The target is the protein component of ribonuclease P from Pseudomonadota, part of the enzyme that trims the 5′ end of precursor tRNA.

Target sequence: MPSAFPPAARLHRPSEYVSALKGRRVTRGAMFVVTQPREAPSGPARLGLVVPKRQAPLAVTRNAIKRVVREAFRLRRAELPPGDLVFRLVARPEPSSLTALKRRARAEADALLRRIAP

The site centres on a target helix that exposes a nonpolar patch made of Pro14, Tyr17, Val18 and Leu21, next to a strand carrying Val50. Basic residues surround it, including Arg10, Arg13, Lys22, Lys66, Arg70 and Arg88.

The starting design is an 87-residue minibinder: SDEEEWMKALDKLLVRVNAVEAELDAYLEANPNNPDLAKLREFGKRFYARFDAAGIELGETSVPFKDITVFFTRDSARVEPNPGALQ

The predicted pose of the binder on its target:
Amino acid sequence: MPSAFPPAARLHRPSEYVSALKGRRVTRGAMFVVTQPREAPSGPARLGLVVPKRQAPLAVTRNAIKRVVREAFRLRRAELPPGDLVFRLVARPEPSSLTALKRRARAEADALLRRIAP
Amino acid sequence: SDEEEWMKALDKLLVRVNAVEAELDAYLEANPNNPDLAKLREFGKRFYARFDAAGIELGETSVPFKDITVFFTRDSARVEPNPGALQ
């Protein structure tokens, strides 16, 4: 499998990553908010992830969410518009099994990415 | 609101990261051809510390400068020539 950071990500300074997190185009779901760049970006789509401890206190929960979103993104990357897409967990997940959480998170990630794709 | 708090946190992070970048840019300007790897690693540690304090995971990052690019991970820094610089 390719590394977690393709060559295109090497063009970003740390401040540019912060600017990407402040993206203007917003797509909202129940669990996630996805933001896209304020300007007309180029290059392949890149994924940013913010899974705050306030929303998901357990590390196993945070890692499960990150993995699910990364996989959903990986499978659709070629179809996505250019620039950084930042998924942020904005709601505390309802108590459930880890399996049920991963299914809900994946379903929403897929739905949000379909809305973002041209 | 939650979005206002998020944006405030990002504004604060940006100020702190810009300060580190400004110092790094000045250092590279003073040492354009042979920057000290230990010094670069110190800058890298400061970048990751700023993001960690904000609760944001920073992956691999880079700072291009003239004919080189400095690449950072959490634990390392390295310098590579830019493609056009290998003439």
């Amino acid at each position: 499998m390719p590394s977690a950071f393709p060559p295109a990500a090497r063009l970003h300074r740390p401040s540019e990553y912060v600017s990407a997190l402040k993206g203007r185009r917003v797509t909202r779901g129940a669990m996630f908010v996805v933001t896209q760049p304020r300007e007309a970006p180029s290059g392949p789509a890149r994924l940013g992830l913010v899974v705050p401890k306030r929303q998901a206190p357990l590390a196993v929960t945070r890692n499960a969410i990150k993995r699910v979103v990364r996989e959903a993104f990986r499978l659709r990357r070629a179809e996505l518009p250019p620039g950084d897409l930042v998924f942020r967990l904005v709601a505390r997940p309802e108590p459930s099994s880890l399996t049920a959480l991963k299914r809900r998170a994946r379903a929403e990630a897929d739905a949000l990415l379909r809305r973002i794709a041209p | 609101s939650d979005e206002e708090e998020w944006m405030k946190a990002l504004d604060k992070l940006l100020v702190r990261v810009n300060a580190v970048e400004a110092e790094l840019d000045a250092y590279l300007e003073a040492n354009p051809n042979n920057p000290d790897l230990a010094k670069l690693r110190e800058f890298g540690k400061r970048f990751y510390a700023r993001f960690d304090a904000a609760g944001i995971e920073l992956g691999e990052t880079s700072v291009p400068f003239k004919d080189i690019t400095v690449f950072f991970t959490r634990d390392s820094a390295r310098v590579e020539p830019n493609p056009g610089a290998l003439q």

Its first helix lays Leu10, Leu13, Leu14 and Val17 along the target helix, and its second adds Phe47 and Phe51. Acidic binder residues, among them Asp11, Glu21 and Glu57, form salt bridges with the basic rim. All structures and binding effects described here are computed predictions rather than measurements. Each candidate is made from the best design so far and compared with it.

Candidate 1 carries D2E+F71Y, and the predicted effect is neutral. Binder Asp2, in the first helix, forms a salt bridge with target Arg54, whereas Glu2 only grazes that area. In the binder's second strand, Tyr71 gives up the packing of Phe71 against target Arg10. Both contacts appear dispensable, and the starting design stays.

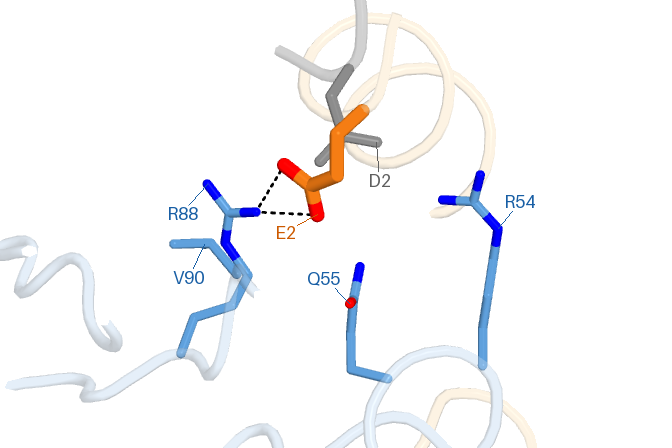
The D2E edit, with the old side chain in gray, the new one in orange, and target Arg54, Gln55, Arg88 and Val90 in blue. In every panel, a dashed line is a polar contact in that particular model; a bond that most other predictions lack is treated as absent in the text.

For candidate 2, L10F+F47W, the predicted effect is negative. Binder Leu10 normally sits among target Val18, Leu21 and Lys22, while binder Phe47 rests on target Pro14. With both enlarged, the binder cannot be placed reliably. Crowding against the target helix is plausible, though either edit could be responsible.

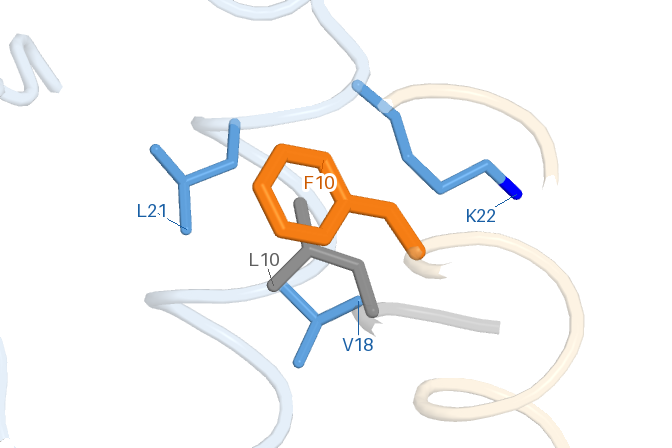
The L10F edit beside target Val18, Leu21 and Lys22.

Candidate 3, G59P+R78V, makes essentially no predicted difference. In the binder loop after the second helix, Pro59 gains packing on target Tyr17, but neighbouring Leu58 leaves that ring for target Pro14, which looks more like an exchange than a gain. Removing binder Arg78 from near the like charge of target Arg10 brings no evident benefit in this pairing. Neither edit is kept.

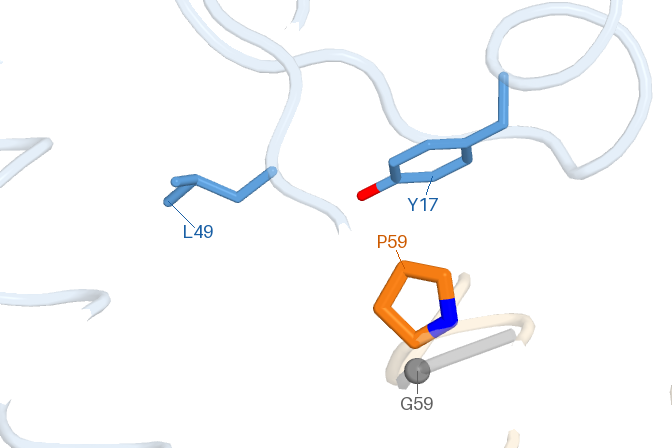
The G59P edit near target Tyr17 and Leu49, with the old binder laid onto the new pose.

With A54V+G59V, candidate 4 has a positive predicted effect. Binder position 54, in the second helix, has no persistent target contact before or after, and binder Val59 only brushes target Arg70. Elsewhere, binder Glu21 gains packing on target Pro14. These small changes do not readily explain the result, although replacing glycine with a branched residue may make the loop less flexible. Both edits are carried forward in the new best design so far.

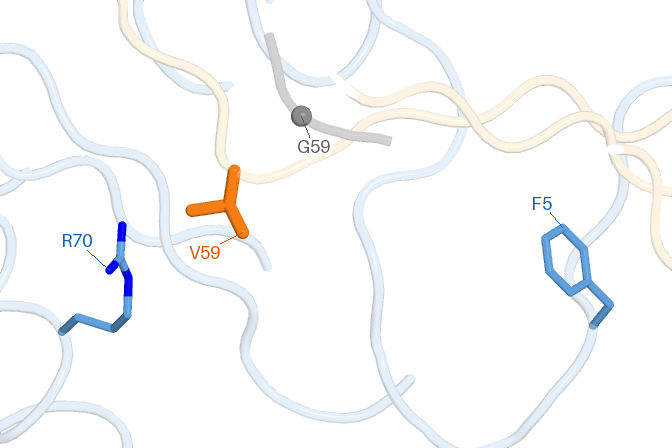
The G59V edit with target Phe5 and Arg70.

Candidate 5 introduces D11P+E57L, and its predicted effect is negative. The edits remove the acids that pair with target Lys22 and Lys66, respectively, and no dependable binding arrangement emerges. Lost charge pairing may be the cause, but proline could also distort the binder's first helix, since it cannot donate a backbone hydrogen bond.

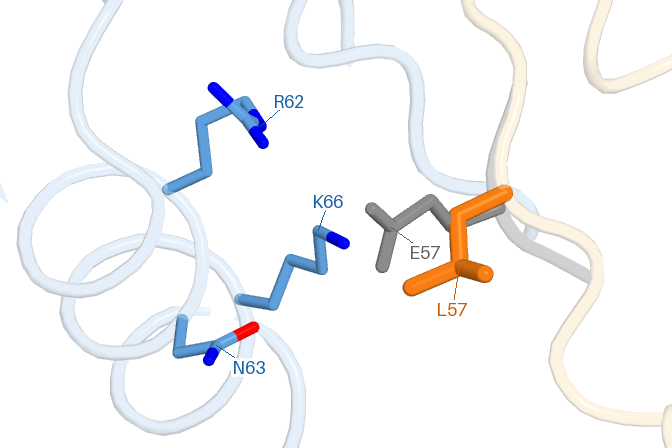
The E57L edit, laid onto the earlier design's pose, with target Arg62, Asn63 and Lys66.

In candidate 6, W6F+F47W gives a negative predicted effect. Binder Trp6, in the first helix, spans target Val50 and Arg88, but the smaller Phe6 reaches only Arg88. Binder Met7 also loses its packing on target Lys22, while Trp47 meets target Pro14 as Phe47 does. Reduced coverage by the first helix is a reasonable explanation, though a cost from Trp47 cannot be excluded.

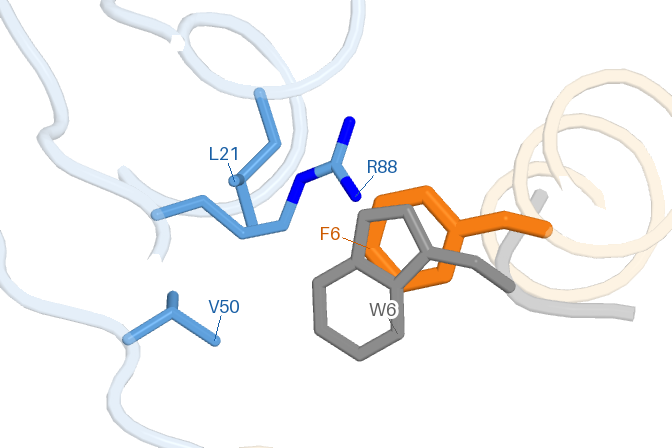
The W6F edit among target Leu21, Val50 and Arg88.

Candidate 7 combines L10M+I56E, with a strongly negative predicted effect. In the best design so far, binder Leu10 lies against target Leu21 and Lys22, and Ile56 of the binder loop nestles among target Tyr17, Leu21 and Val50. The variant has no well-defined position on the target. Methionine preserves nonpolar character, so burying a charge at position 56 is the likelier problem, although the edits are not separated.

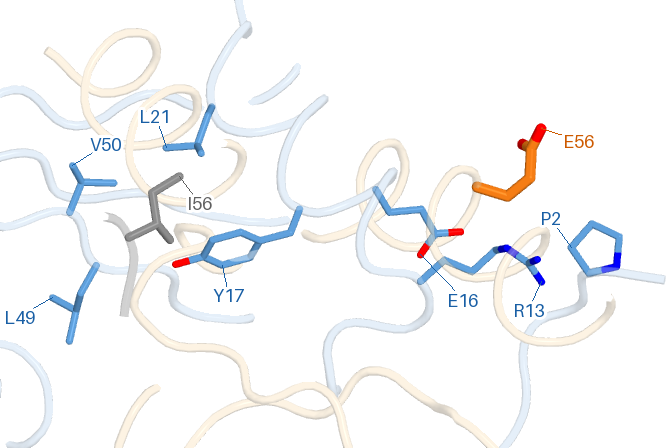
The I56E edit, laid onto the earlier design's pose, with target residues including Tyr17, Leu21 and Val50.

The edits of candidate 8 are L14E+S62E, and their predicted effect is neutral. Binder Glu14 keeps the leucine's contact with target Val18 and trades packing on Ser15 for a salt bridge with Lys22. In the binder's first strand, Glu62 retains the backbone hydrogen bonds to target His12 and Arg13, which need no particular side chain, and adds packing on His12. Gains and losses may balance, and the edits are not adopted.

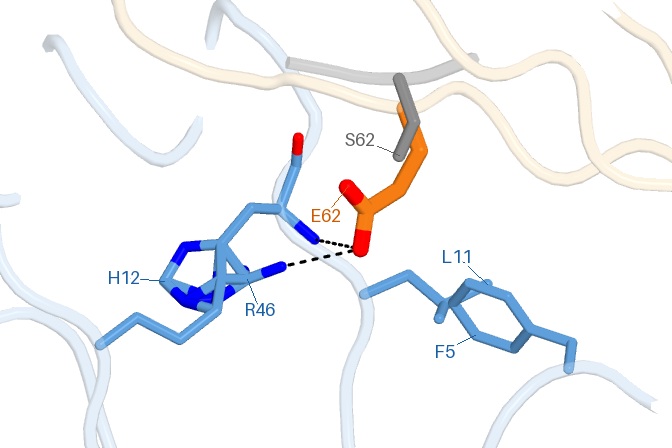
The S62E edit with target Phe5, Leu11, His12 and Arg46.

For candidate 9, L14M+F51V, the predicted effect is strongly positive. Binder Met14 keeps the contacts with target Ser15 and Val18 and also reaches Pro14. In the binder's second helix, Phe51 covers target Pro14, Tyr17 and Val18, whereas the valine replacing it scarcely reaches Pro14. The binder shifts: its Trp6 gains target Leu21, its Gly55 forms a backbone-to-backbone hydrogen bond with target Val51, and the backbone of its Glu57 bonds to target Tyr17. Removing the bulky ring may let the loop settle against the target strand while flexible methionine adapts to the new fit, but neither edit can be credited alone. This becomes the best design so far.

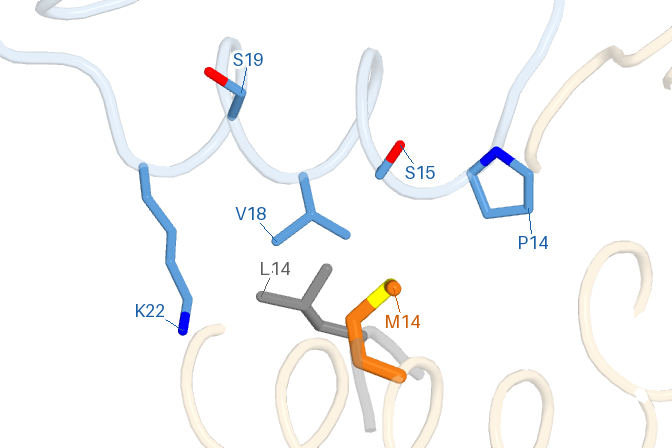
The L14M edit with target Pro14, Ser15, Val18, Ser19 and Lys22.

Candidate 10 carries G55F+S62D and shows a large negative predicted effect. Binder Gly55 and Ser62 make backbone hydrogen bonds with target Val51 and Arg13, respectively, and after the edits no reliable complex is modelled. A phenyl ring may not fit where glycine brings the backbones together. The aspartate's share is unknown, though glutamate is tolerated there in candidate 8, before the shift.

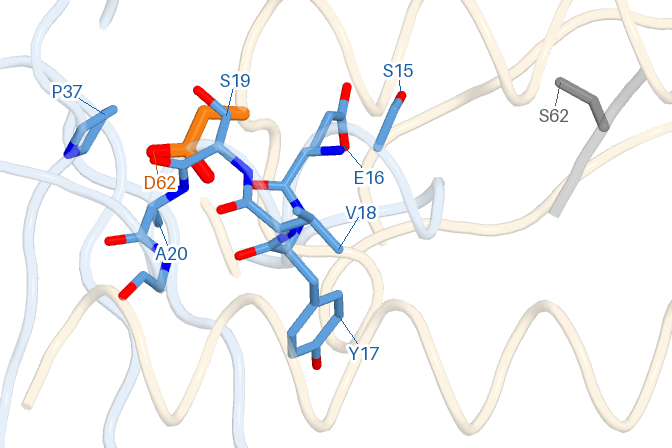
The S62D edit, laid onto the earlier design's pose, with target Ser15 through Leu21 and Pro37.

With M14Y+F47M in candidate 11, the predicted effect is strongly negative. Binder Tyr14 holds target Val18 but loses the methionine's contacts with Pro14 and Ser15, while binder Met47 still touches target Pro14. Binder Leu13, Val17 and Glu21 regain contacts seen in the starting design. The rigid ring may nudge the first helix back toward its earlier seating, though Met47 could contribute.

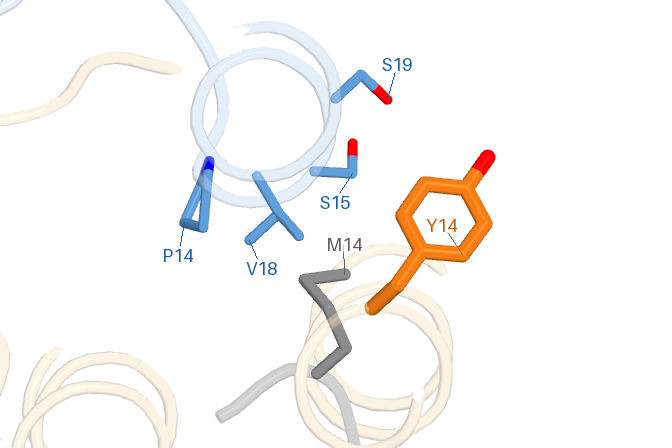
The M14Y edit beside target Pro14, Ser15, Val18 and Ser19.

Candidate 12, F47W+L58E, has a strongly negative predicted effect. Binder Leu58 lies against target His12, Arg13 and Pro14, but Glu58 instead pairs with target Lys66 and Arg70, and binder Glu57 loses its own bridge to Arg70. Binder Trp47 stays on target Pro14, while binder Leu10 and Met14 each lose some packing. The new salt bridges seem to compete with an existing one and to be poor compensation for nonpolar contact.

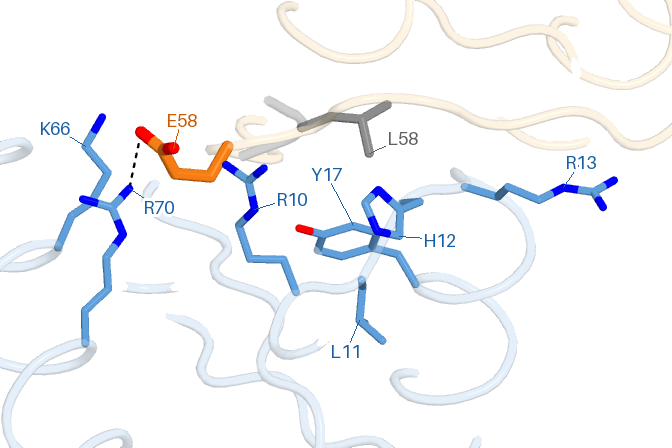
The L58E edit with target residues including His12, Arg13, Lys66 and Arg70.

In candidate 13, G55Y+I56Q produces a large negative predicted effect. These binder loop positions supply the backbone bond to target Val51 and the packing on target Tyr17, and the edited binder finds no convincing placement. Added bulk at position 55 and added polarity at position 56 are both plausible causes, consistent with candidates 10 and 7.

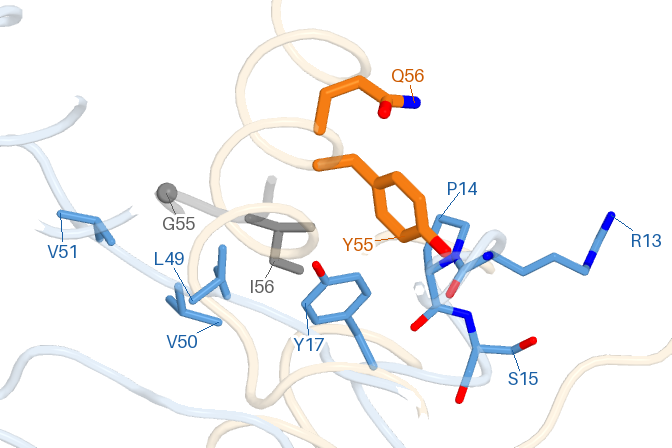
The G55Y+I56Q edits, laid onto the earlier design's pose, with target residues including Tyr17, Leu49, Val50 and Val51.

Candidate 14 introduces L13F+E57M, for which the predicted effect is strongly negative. Binder Leu13 only skims target Val18, but binder Glu57 is closely engaged: its backbone bonds to target Tyr17 and Leu49, and its carboxylate pairs with target Lys66 and Arg70. The variant's position is uncertain. Methionine cannot form those salt bridges, which may release the loop, although Phe13 could also interfere.

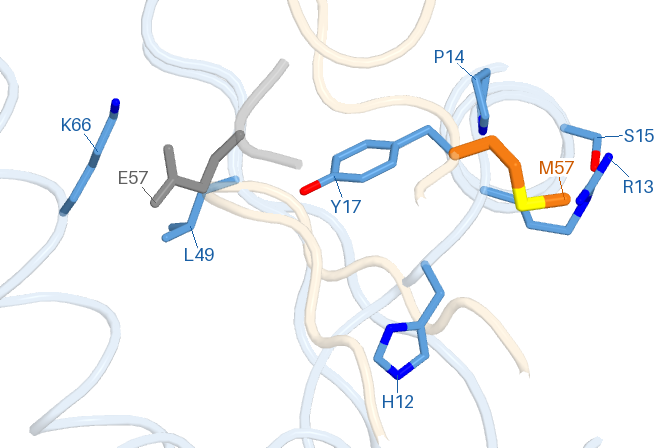
The E57M edit, laid onto the earlier design's pose, with target residues including Tyr17, Leu49 and Lys66.

For candidate 15, M14L+N18A, the predicted effect is negative by a wide margin. Restoring leucine at binder position 14 loses target Pro14, and binder Trp6, Glu57 and Leu58 lose packing on target Leu21, Leu49 and His12, respectively. Binder position 18 has no lasting target contact as either residue. This suggests that methionine helps sustain the shifted arrangement, though Asn18 might matter within the binder's first helix.

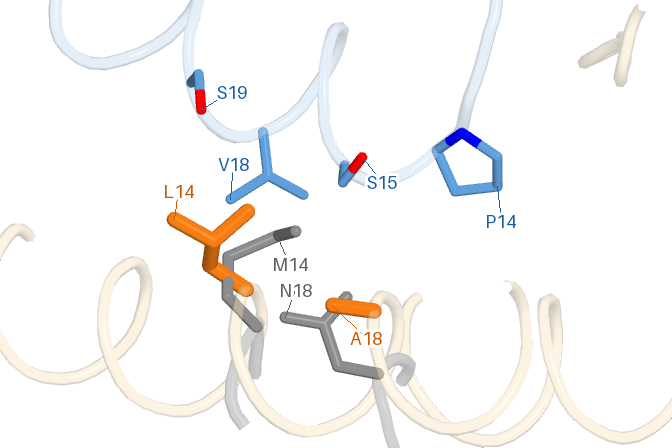
The M14L+N18A edits with target Pro14, Ser15, Val18 and Ser19.

Candidate 16 combines G55F+E57K, and the predicted effect is strongly negative. No trustworthy arrangement is obtained. Lysine puts a positive charge where binder Glu57 pairs with target Lys66 and Arg70, and phenylalanine replaces the glycine bonded to target Val51. Repulsion, crowding or both could dislodge the loop.

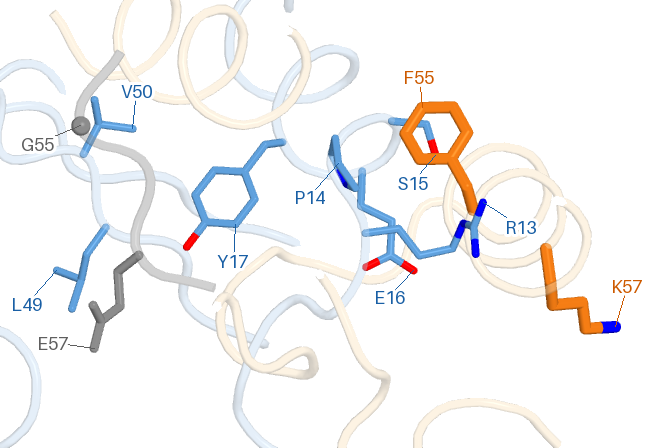
The G55F+E57K edits, laid onto the earlier design's pose, with target residues including Tyr17, Leu49 and Val50.

With V51F+V54H, candidate 17 shows a large negative predicted effect. The restored binder Phe51 again covers target Pro14, Tyr17 and Val18, while binder His54 loses the valine's light touch on target Val50 and Pro52. The binder moves, and its Trp6, Met14 and Ile56 lose target Leu21, Pro14 and Tyr17, respectively. Together with candidate 9, this suggests that a large residue at binder position 51 packs well locally at the expense of the wider interface, although His54 may share the responsibility.

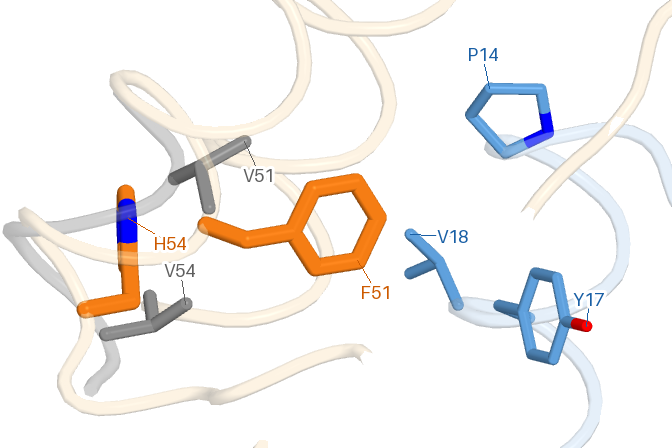
The V51F+V54H edits with target Pro14, Tyr17 and Val18.

Candidate 18 carries V59E+V63E, and its predicted effect is strongly negative. Binder Val59 rests against target Arg10, and binder Val63, in the first strand, is in marginal contact with target Arg13. Glutamates might seem suited to these arginines, yet the variant cannot be positioned with confidence. The contacts leave the cause open; the branched valines may support the shape of the loop and strand.

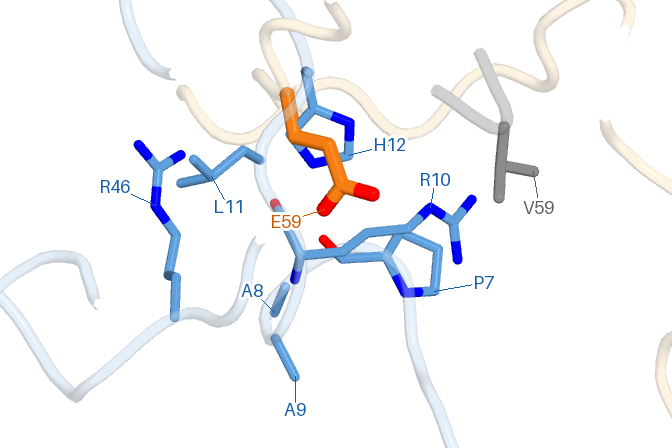
The V59E edit, laid onto the earlier design's pose, with target residues including Arg10, Leu11, His12 and Arg46.

The best design overall is candidate 9, which carries L14M+F51V+A54V+G59V relative to the start. The combined predicted effect is strongly positive, and the interface is modelled with confidence.

Final sequence: SDEEEWMKALDKLMVRVNAVEAELDAYLEANPNNPDLAKLREFGKRFYARVDAVGIELVETSVPFKDITVFFTRDSARVEPNPGALQ

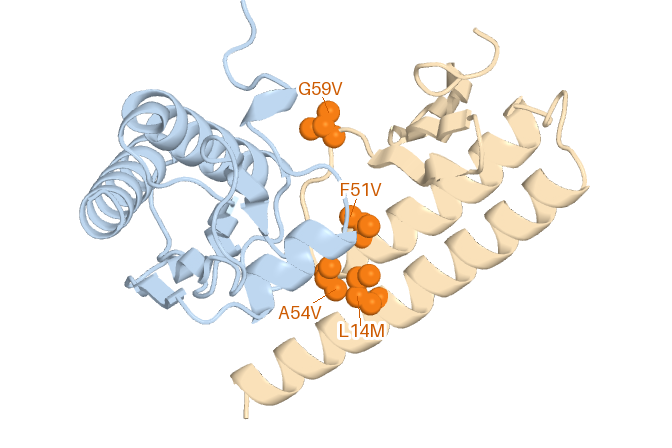
The whole final complex, with the target in pale blue, the binder in pale orange and the side chains that differ from the start as orange spheres.

Against this target, the predictions favor a binder helix that covers the nonpolar patch and a loop that lies close along the adjacent strand. On the binder's first helix, that means a broad aromatic at position 6, aliphatic residues at 10 and 17, and a flexible methionine at 14 spanning target Pro14, Ser15 and Val18. Acids at binder positions 11 and 21 meet target Lys22 and Arg13. On the second helix, the favored combination is Phe47 with a small nonpolar residue at 51 and valine at 54.

In the binder loop, the predictions favor glycine at 55 for close backbone pairing, nonpolar side chains at 56, 58 and 59, and glutamate at 57 facing target Lys66 and Arg70. They disfavor aromatic bulk at binder position 55 or its return at 51, tryptophan at 47, proline within the first helix, polar replacements for the loop's nonpolar residues, and loss or reversal of the charge at 57. Because the edits come in pairs, each of these preferences is an inference. Although the site is rich in basic residues, no candidate that adds an acid improves predicted binding, so the favored course is to keep the existing salt bridges and preserve the close nonpolar and backbone fit between them.